The target is a response regulator of citrate/malate metabolism from Haloferacaceae, or possibly one domain of it: MERERDKHGQYSSQITLEDVLDVLSSADTPVLTAKHVADALDCSSESARQKLHQLHEEGRVGKMDVGARAVVWWPAE

The starting binder is a 115-residue nanobody: QLQLVESGGGLVQAGGSMRLSCAASRNLINYRVGWHRQAPGKQRELVAKIIIRRTNYADSVKGRFTISRDNTKNTVYLQMNSLKVEDTAVYYCAADNFLTDDSYWGQGTQVTVSS

The two are predicted to dock like this:
Amino acid sequence: MERERDKHGQYSSQITLEDVLDVLSSADTPVLTAKHVADALDCSSESARQKLHQLHEEGRVGKMDVGARAVVWWPAE
Amino acid sequence: QLQLVESGGGLVQAGGSMRLSCAASRNLINYRVGWHRQAPGKQRELVAKIIIRRTNYADSVKGRFTISRDNTKNTVYLQMNSLKVEDTAVYYCAADNFLTDDSYWGQGTQVTVSS
């Protein structure tokens, strides 16, 4: 079982695909970045990005490059 | 500006129960919410946090404390069972906006557990 420490040094469960989808679906903005998801779930941006890419491969989220450096994500219908 | 107001603290005997409430001035949808506590002479510590439906607890309270939220009332609760003298502290509600990184704290509520 992989664990991440939160910003207070406490162990927490590894984030799941459903956790990430819950953030995208619950926020009151149309799109979020991987950093927004990571901040919401108190996990690394790498962990959030890995789950977002997996959801995208499964067709469960959309993604769009914005300019040269940013990617935004949203839940698929 | 988000305002947080804690209530429900007081004096309770060891082994007893108490529920703290954290009322927010607006909805908490984009917020991570946590309860922290600070005992005399100690550093403030995270006790419990809730992010959407995901909850986490400090080891010292796991199995005894439960954090929950009611989005219709913009309120987060901390149910504290099997209270111990070492749970005596000022309890603070805190909320962090995960879109803006702004953080907000309540004024604190005293919990005193007597033997």
């Amino acid at each position: 079982m992989e664990r991440e420490r939160d910003k207070h040094g406490q162990y927490s469960s590894q984030i799941t695909l459903e956790d990430v989808l819950d953030v995208l679906s619950s926020a009151d903005t149309p799109v979020l970045t991987a950093k927004h998801v990571a901040d919401a779930l108190d996990c690394s941006s790498e962990s959030a990005r890995q789950k977002l890419h997996q959801l995208h491969e499964e067709g469960r989220v959309g993604k769009m490059d914005v300019g040269a450096r940013a990617v935004v994500w949203w839940p698929a219908e | 500006q988000l305002q947080l107001v804690e209530s429900g603290g007081g004096l309770v005997q060891a082994g007893g129960s108490m529920r703290l409430s954290c009322a927010a001035s607006r909805n908490l949808i984009n917020y991570r919410v946590g309860w922290h506590r600070q005992a005399p002479g100690k550093q403030r510590e995270l006790v419990a946090k809730i992010i959407i439906r995901r909850t986490n607890y400090a080891d010292s309270v796991k199995g005894r404390f439960t954090i929950s939220r009611d989005n219709t009332k913009n309120t987060v609760y901390l149910q504290m069972n099997s209270l111990k003298v070492e749970d005596t502290a000022v309890y603070y509600c805190a909320a962090d906006n995960f879109l803006t990184d702004d953080s907000y704290w309540g004024q604190g509520t005293q919990v005193t557990v007597s033997s």

The site on the target is rich in aspartate. Its helices present D19, D22 and D39 alongside nonpolar V23, A40 and L41, its loops add K7, I15, D28 and D42, and its strands supply D6 and Q10. Numbering runs sequentially along each chain and follows no antibody scheme.

Each candidate is built on the best binder so far, the template, and compared with it. Every structure here, like every gain or loss in binding, is a computed estimate rather than a measurement.

The first candidate is I51F+I52E, in CDR2. Binder I51 rests against target A40 and L41, and I52 against target D22, V23 and S26. Once both changes are in the sequence, predicted affinity is far lower. No reliable bound structure emerges. Glutamate may be repelled by target D22, or phenylalanine may be too bulky, but the pair cannot separate these explanations.

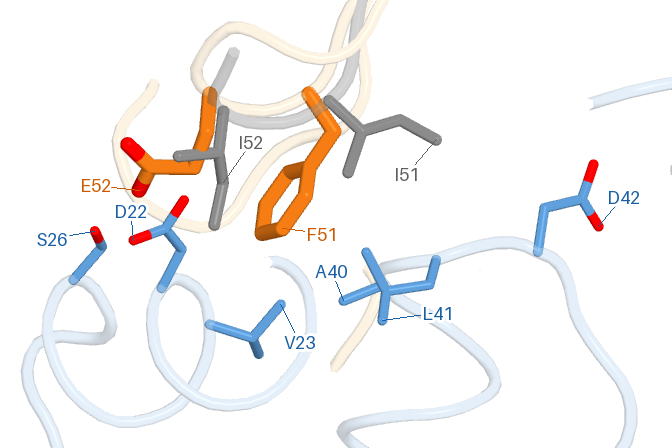
I51F+I52E is laid onto the template's pose near target D22, V23, A40 and L41, with old side chains gray, new ones orange and target residues blue. Throughout, dashed lines are the polar contacts of just the one model drawn; the description keeps to bonds found in a majority of the models.

N30L+R32D alters CDR1. Binder N30 hydrogen-bonds to target D28, while R32 forms a salt bridge with target D42 and a hydrogen bond to the backbone of D39. With this pair present, the binder's hold is expected to loosen sharply. The model cannot place the binder with confidence. Leucine's side chain cannot hydrogen-bond and aspartate would face other acids, so either could be responsible.

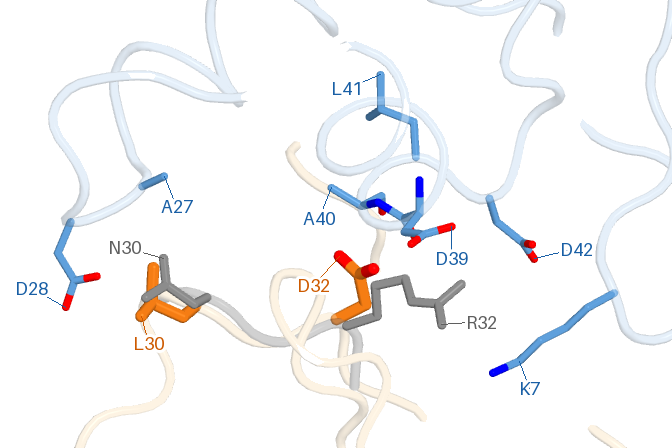
N30L+R32D is laid onto the template's pose near target D28, D39 and D42.

I29R replaces a CDR1 isoleucine that only grazes target S26, A27 and D28. The model suggests that it enhances recognition of the target. The arginine lies against target D28, forms a salt bridge with it and hydrogen-bonds to the backbone of target S26. These gains probably outweigh losses elsewhere, including a salt bridge between binder D101 and target K35. I29R joins the template.

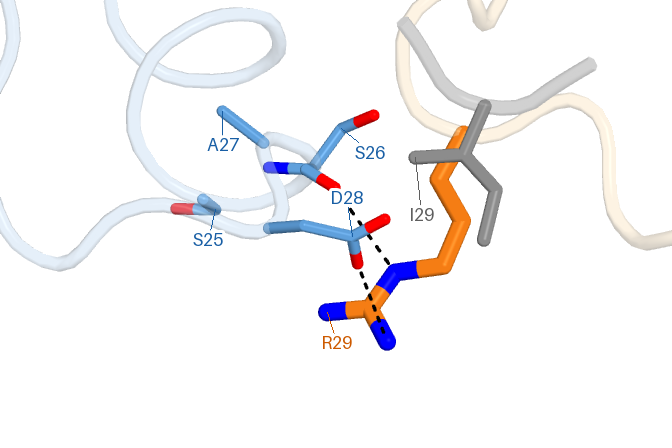
I29R is shown beside target S26, A27 and D28.

N30D+N56Y changes the asparagine bonded to target D28 and a CDR2 asparagine that skims target Y11, S12 and S13. The prediction is that it weakens binding greatly. Its contacts are uncertain, but aspartate would trade a hydrogen-bond donor for a charge that repels target D28. The tyrosine's share is unknown.

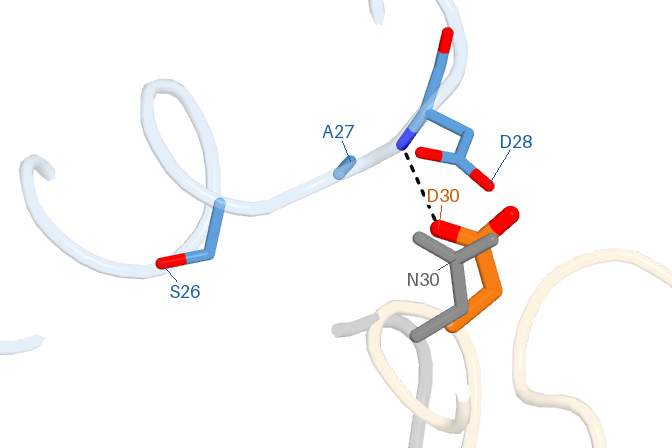
N30D is shown with target S26, A27 and D28.

R54M changes a CDR2 arginine that pairs with target D19, lies against I15 and hydrogen-bonds to the backbone of S13. Predicted affinity is severely compromised, and no dependable pose results. Methionine is long and flexible too, so the likely problem is the missing charge and hydrogen-bond donors.

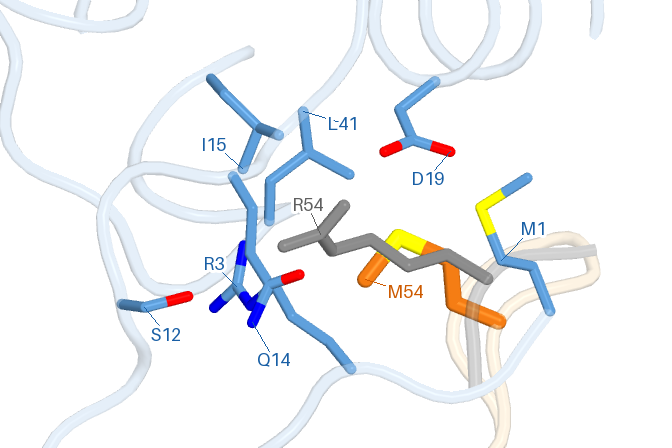
R54M appears among target S12, Q14, I15 and D19.

R32E+A58N changes the binder's partner for target D42, plus a CDR2 alanine that brushes target Q10. It is computed to underperform the template by a wide margin. There is no trustworthy structure to inspect, though a glutamate near target D39 and D42 would plausibly turn attraction into repulsion. A58N may also contribute.

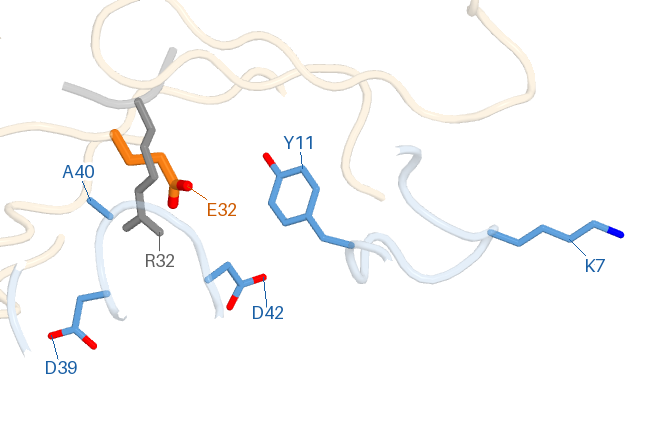
R32E appears near target K7, D39, A40 and D42.

R54S puts a small polar residue in place of the arginine that reaches target S13, I15 and D19. With serine in the sequence, expected affinity is much lower, and the binder's placement is unresolved. Polarity alone seems insufficient, since serine has neither the reach nor the charge to pair with target D19.

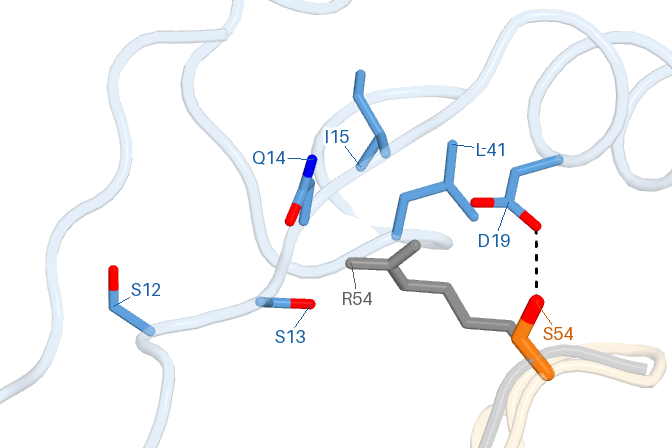
R54S is shown with target S13, I15 and D19.

N30E changes only the asparagine that hydrogen-bonds to the side chain and backbone of target D28. With glutamate present, the modelled hold on the target loosens. The new contacts cannot be read reliably, but this single change implicates binder position 30 directly. An amide that donates hydrogen bonds probably suits target D28 better than another acid does.

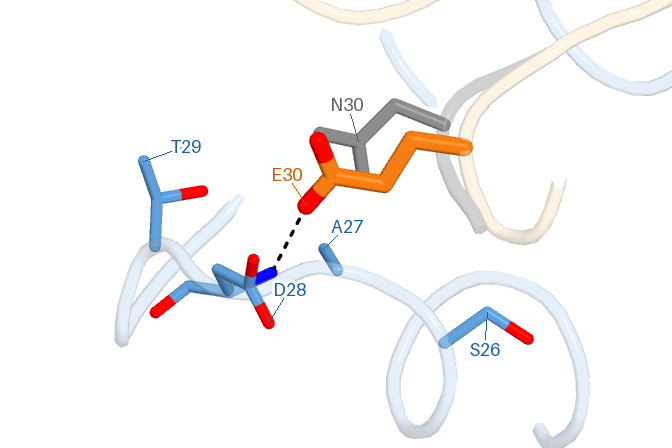
N30E is shown beside target A27, D28 and T29.

R53Y+F98Y introduces two tyrosines. Binder R53 forms a salt bridge with target D22, and F98, in CDR3, sits against target V23, D39 and A40. The model suggests that the pair badly hinders recognition, and it offers no convincing complex. The cost could come from losing the salt bridge, from pushing a hydroxyl into a partly nonpolar patch, or from both.

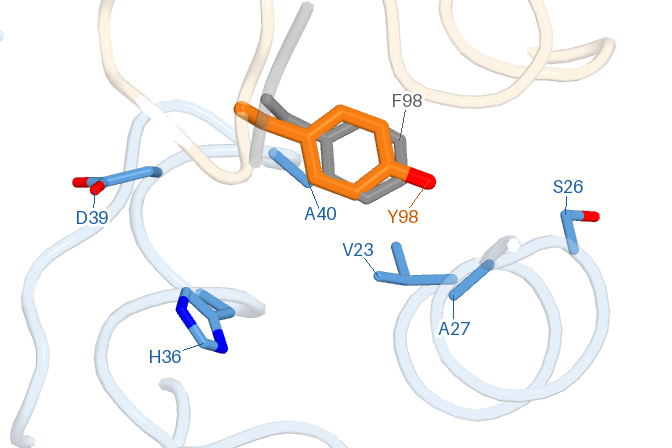
F98Y appears among target V23, H36, D39 and A40.

R32K swaps one positive side chain for another. The arginine engages target D42, A40 and the backbone of D39, close to the like charge of target K7. The prediction is that lysine strengthens binding greatly. It keeps all these relationships and also nestles against target D42. Its slimmer tip may fit better, though such similar contacts do not explain so large a gain. R32K is carried forward.

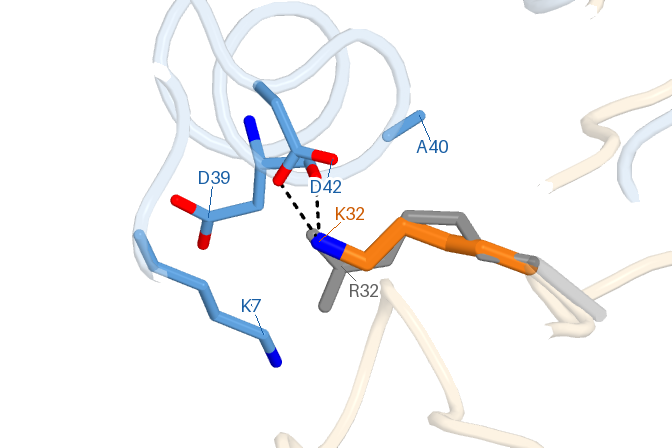
R32K is shown with target K7, D39, A40 and D42.

N30F+A58N replaces the asparagine at target D28 and the alanine near target Q10. Computed affinity is heavily compromised, with no clear binding pose. A phenyl ring cannot reproduce the amide's hydrogen bonds, which is a plausible cause, although the effect of A58N is not isolated.

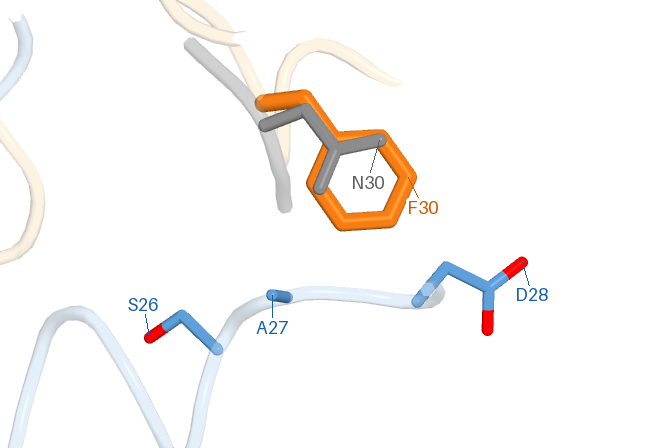
N30F appears beside target S26, A27 and D28.

R54L puts a branched hydrophobic residue where arginine contacts target S13, I15 and D19. In the predictions it falls far short of the template. The binder shifts, leucine touches target M1 and D19, and binder K32 loses its snug contact with target D42. As with methionine and serine, losing the arginine's salt bridge and hydrogen bond is the likely cause.

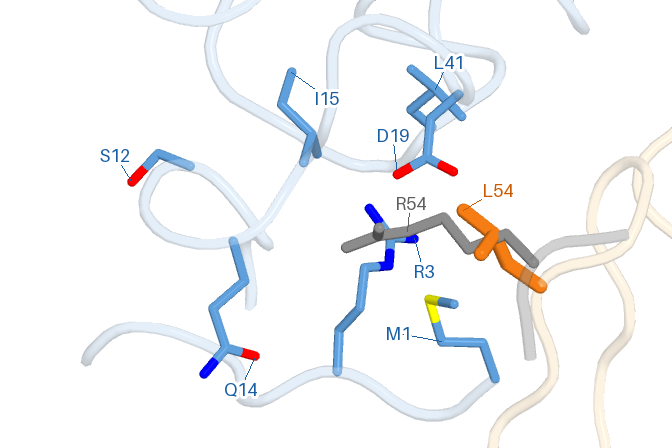
R54L is shown among target M1, I15 and D19.

N56R changes an asparagine in marginal contact with target S12 and S13. Once it is in the sequence, predicted affinity is lower. The arginine only brushes target R5 and D42, forming no salt bridge. Binder I51 gains packing against target L41, while binder K32 loses it against target D42. These small shifts leave the decline unexplained.

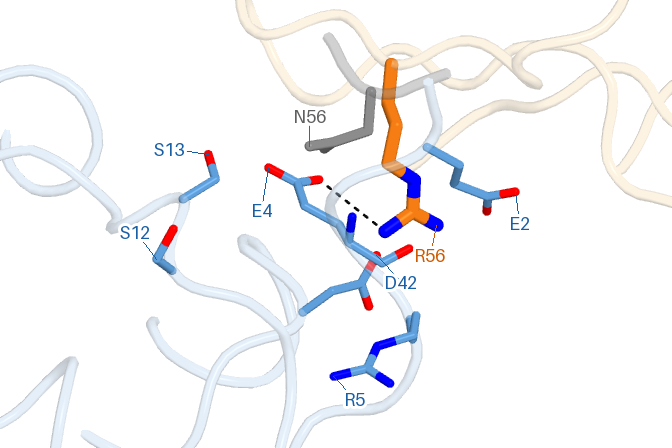
N56R appears near target R5, S12, S13 and D42.

I51V+D101G spans CDR2 and CDR3. In the current template, binder I51 hardly meets target A40 and L41, and binder D101 lies near the like charge of target D39. With both changes present, the hold is expected to tighten. Valine settles against target A40, and glycine makes no steady contact. A better fit, less repulsion or both could account for the gain, and both changes enter the template.

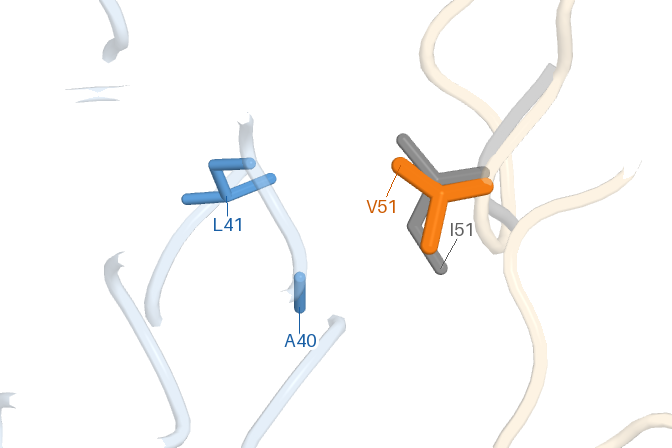
I51V is shown with target A40 and L41.

I52A+Y57Q changes two CDR2 residues. Binder I52 leans on target D22, V23 and S26, while Y57 just reaches target Q10. The model suggests that the pair enhances recognition. Alanine still meets target D22 and V23, and glutamine stays peripheral. Elsewhere, binder R29 gains contact with target A27 and binder F98 with target L32, while binder K32 loses its packing against target D42. Less bulk may let neighboring loops settle, but neither change can take sole credit. Both are kept.

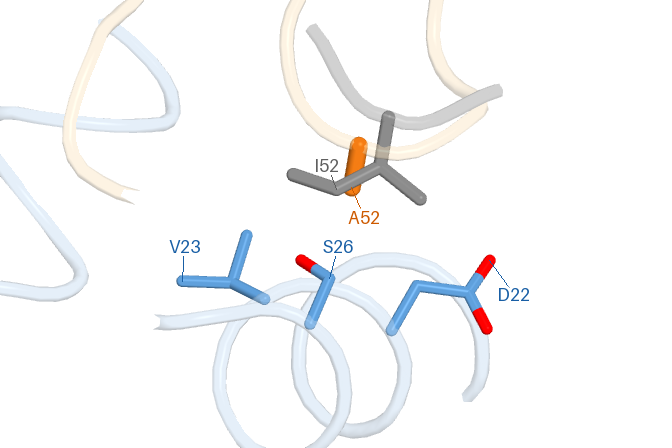
I52A appears beside target D22, V23 and S26.

F98Q replaces the ring that now touches target V23, A27, L32, D39 and A40. The expectation from the model is much weaker binding, with no well-defined complex. A flexible polar amide probably cannot cover this patch as a broad nonpolar ring does.

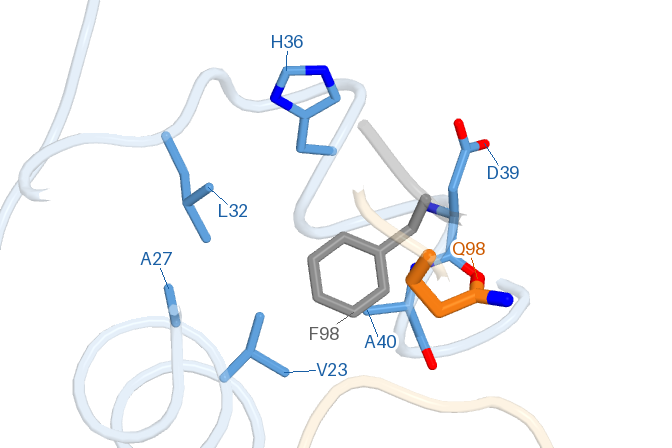
F98Q is shown among target V23, A27, L32, D39 and A40.

K32F changes the lysine that bridges to target D42, rests on D39 and A40, and bonds to the D39 backbone. Predicted affinity is badly compromised, and the pose is uncertain. Phenylalanine can supply neither polar interaction, which supports a need for positive charge here.

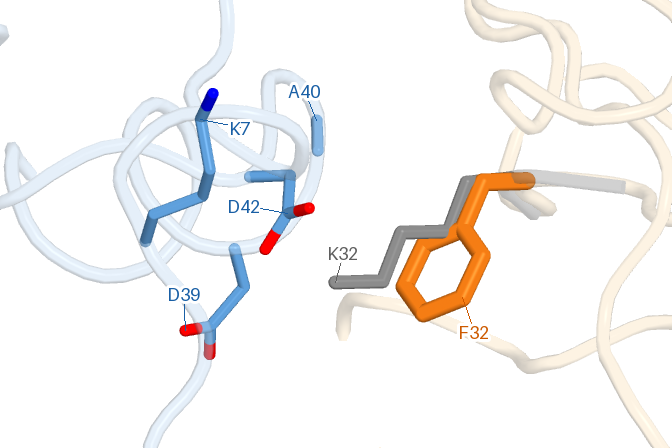
K32F appears with target K7, D39, A40 and D42.

The best design overall carries I29R+R32K+I51V+I52A+Y57Q+D101G. Its interface is modelled with confidence, and it is predicted to bind far better than the start.

Its sequence is: QLQLVESGGGLVQAGGSMRLSCAASRNLRNYKVGWHRQAPGKQRELVAKIVARRTNQADSVKGRFTISRDNTKNTVYLQMNSLKVEDTAVYYCAADNFLTGDSYWGQGTQVTVSS

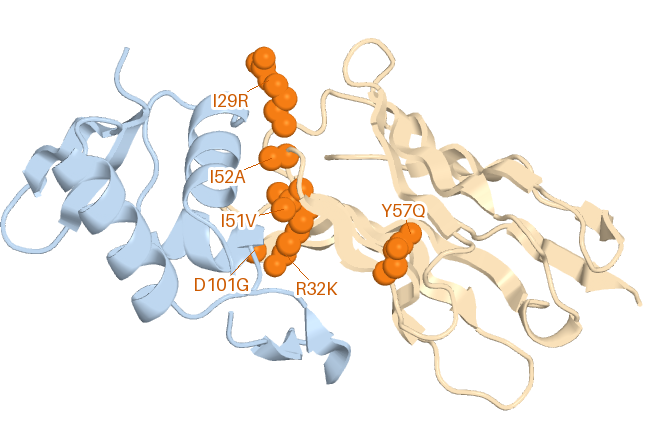
The final complex shows the target in pale blue and the binder in pale orange, with side chains that differ from the start as orange spheres.

The predictions favor a binder that meets the target's aspartates with well-placed positive charges and hydrogen-bond donors. Single changes support binder R29 and N30 at target D28, lysine over arginine at binder position 32 for target D39 and D42, and binder R54 at target D19. Binder R53 also pairs with target D22, though its role is never isolated. Three other binder residues make contacts but go untested: K49 with target D6 and D42, D96 with target K7, and framework L46 with target H8 and Q10.

For packing, the predictions favor phenylalanine at binder position 98, over the patch around target V23 and A40. They also lean toward small nonpolar residues at 51 and 52 and no acid at 101, although that evidence comes from paired changes. They argue against acids at binder positions 30 and 32, uncharged replacements at 32 and 54, and a polar amide at 98. Extra positive charge is not enough by itself, as N56R suggests: it appears to help where the side chain can actually pair with one of the target's acids.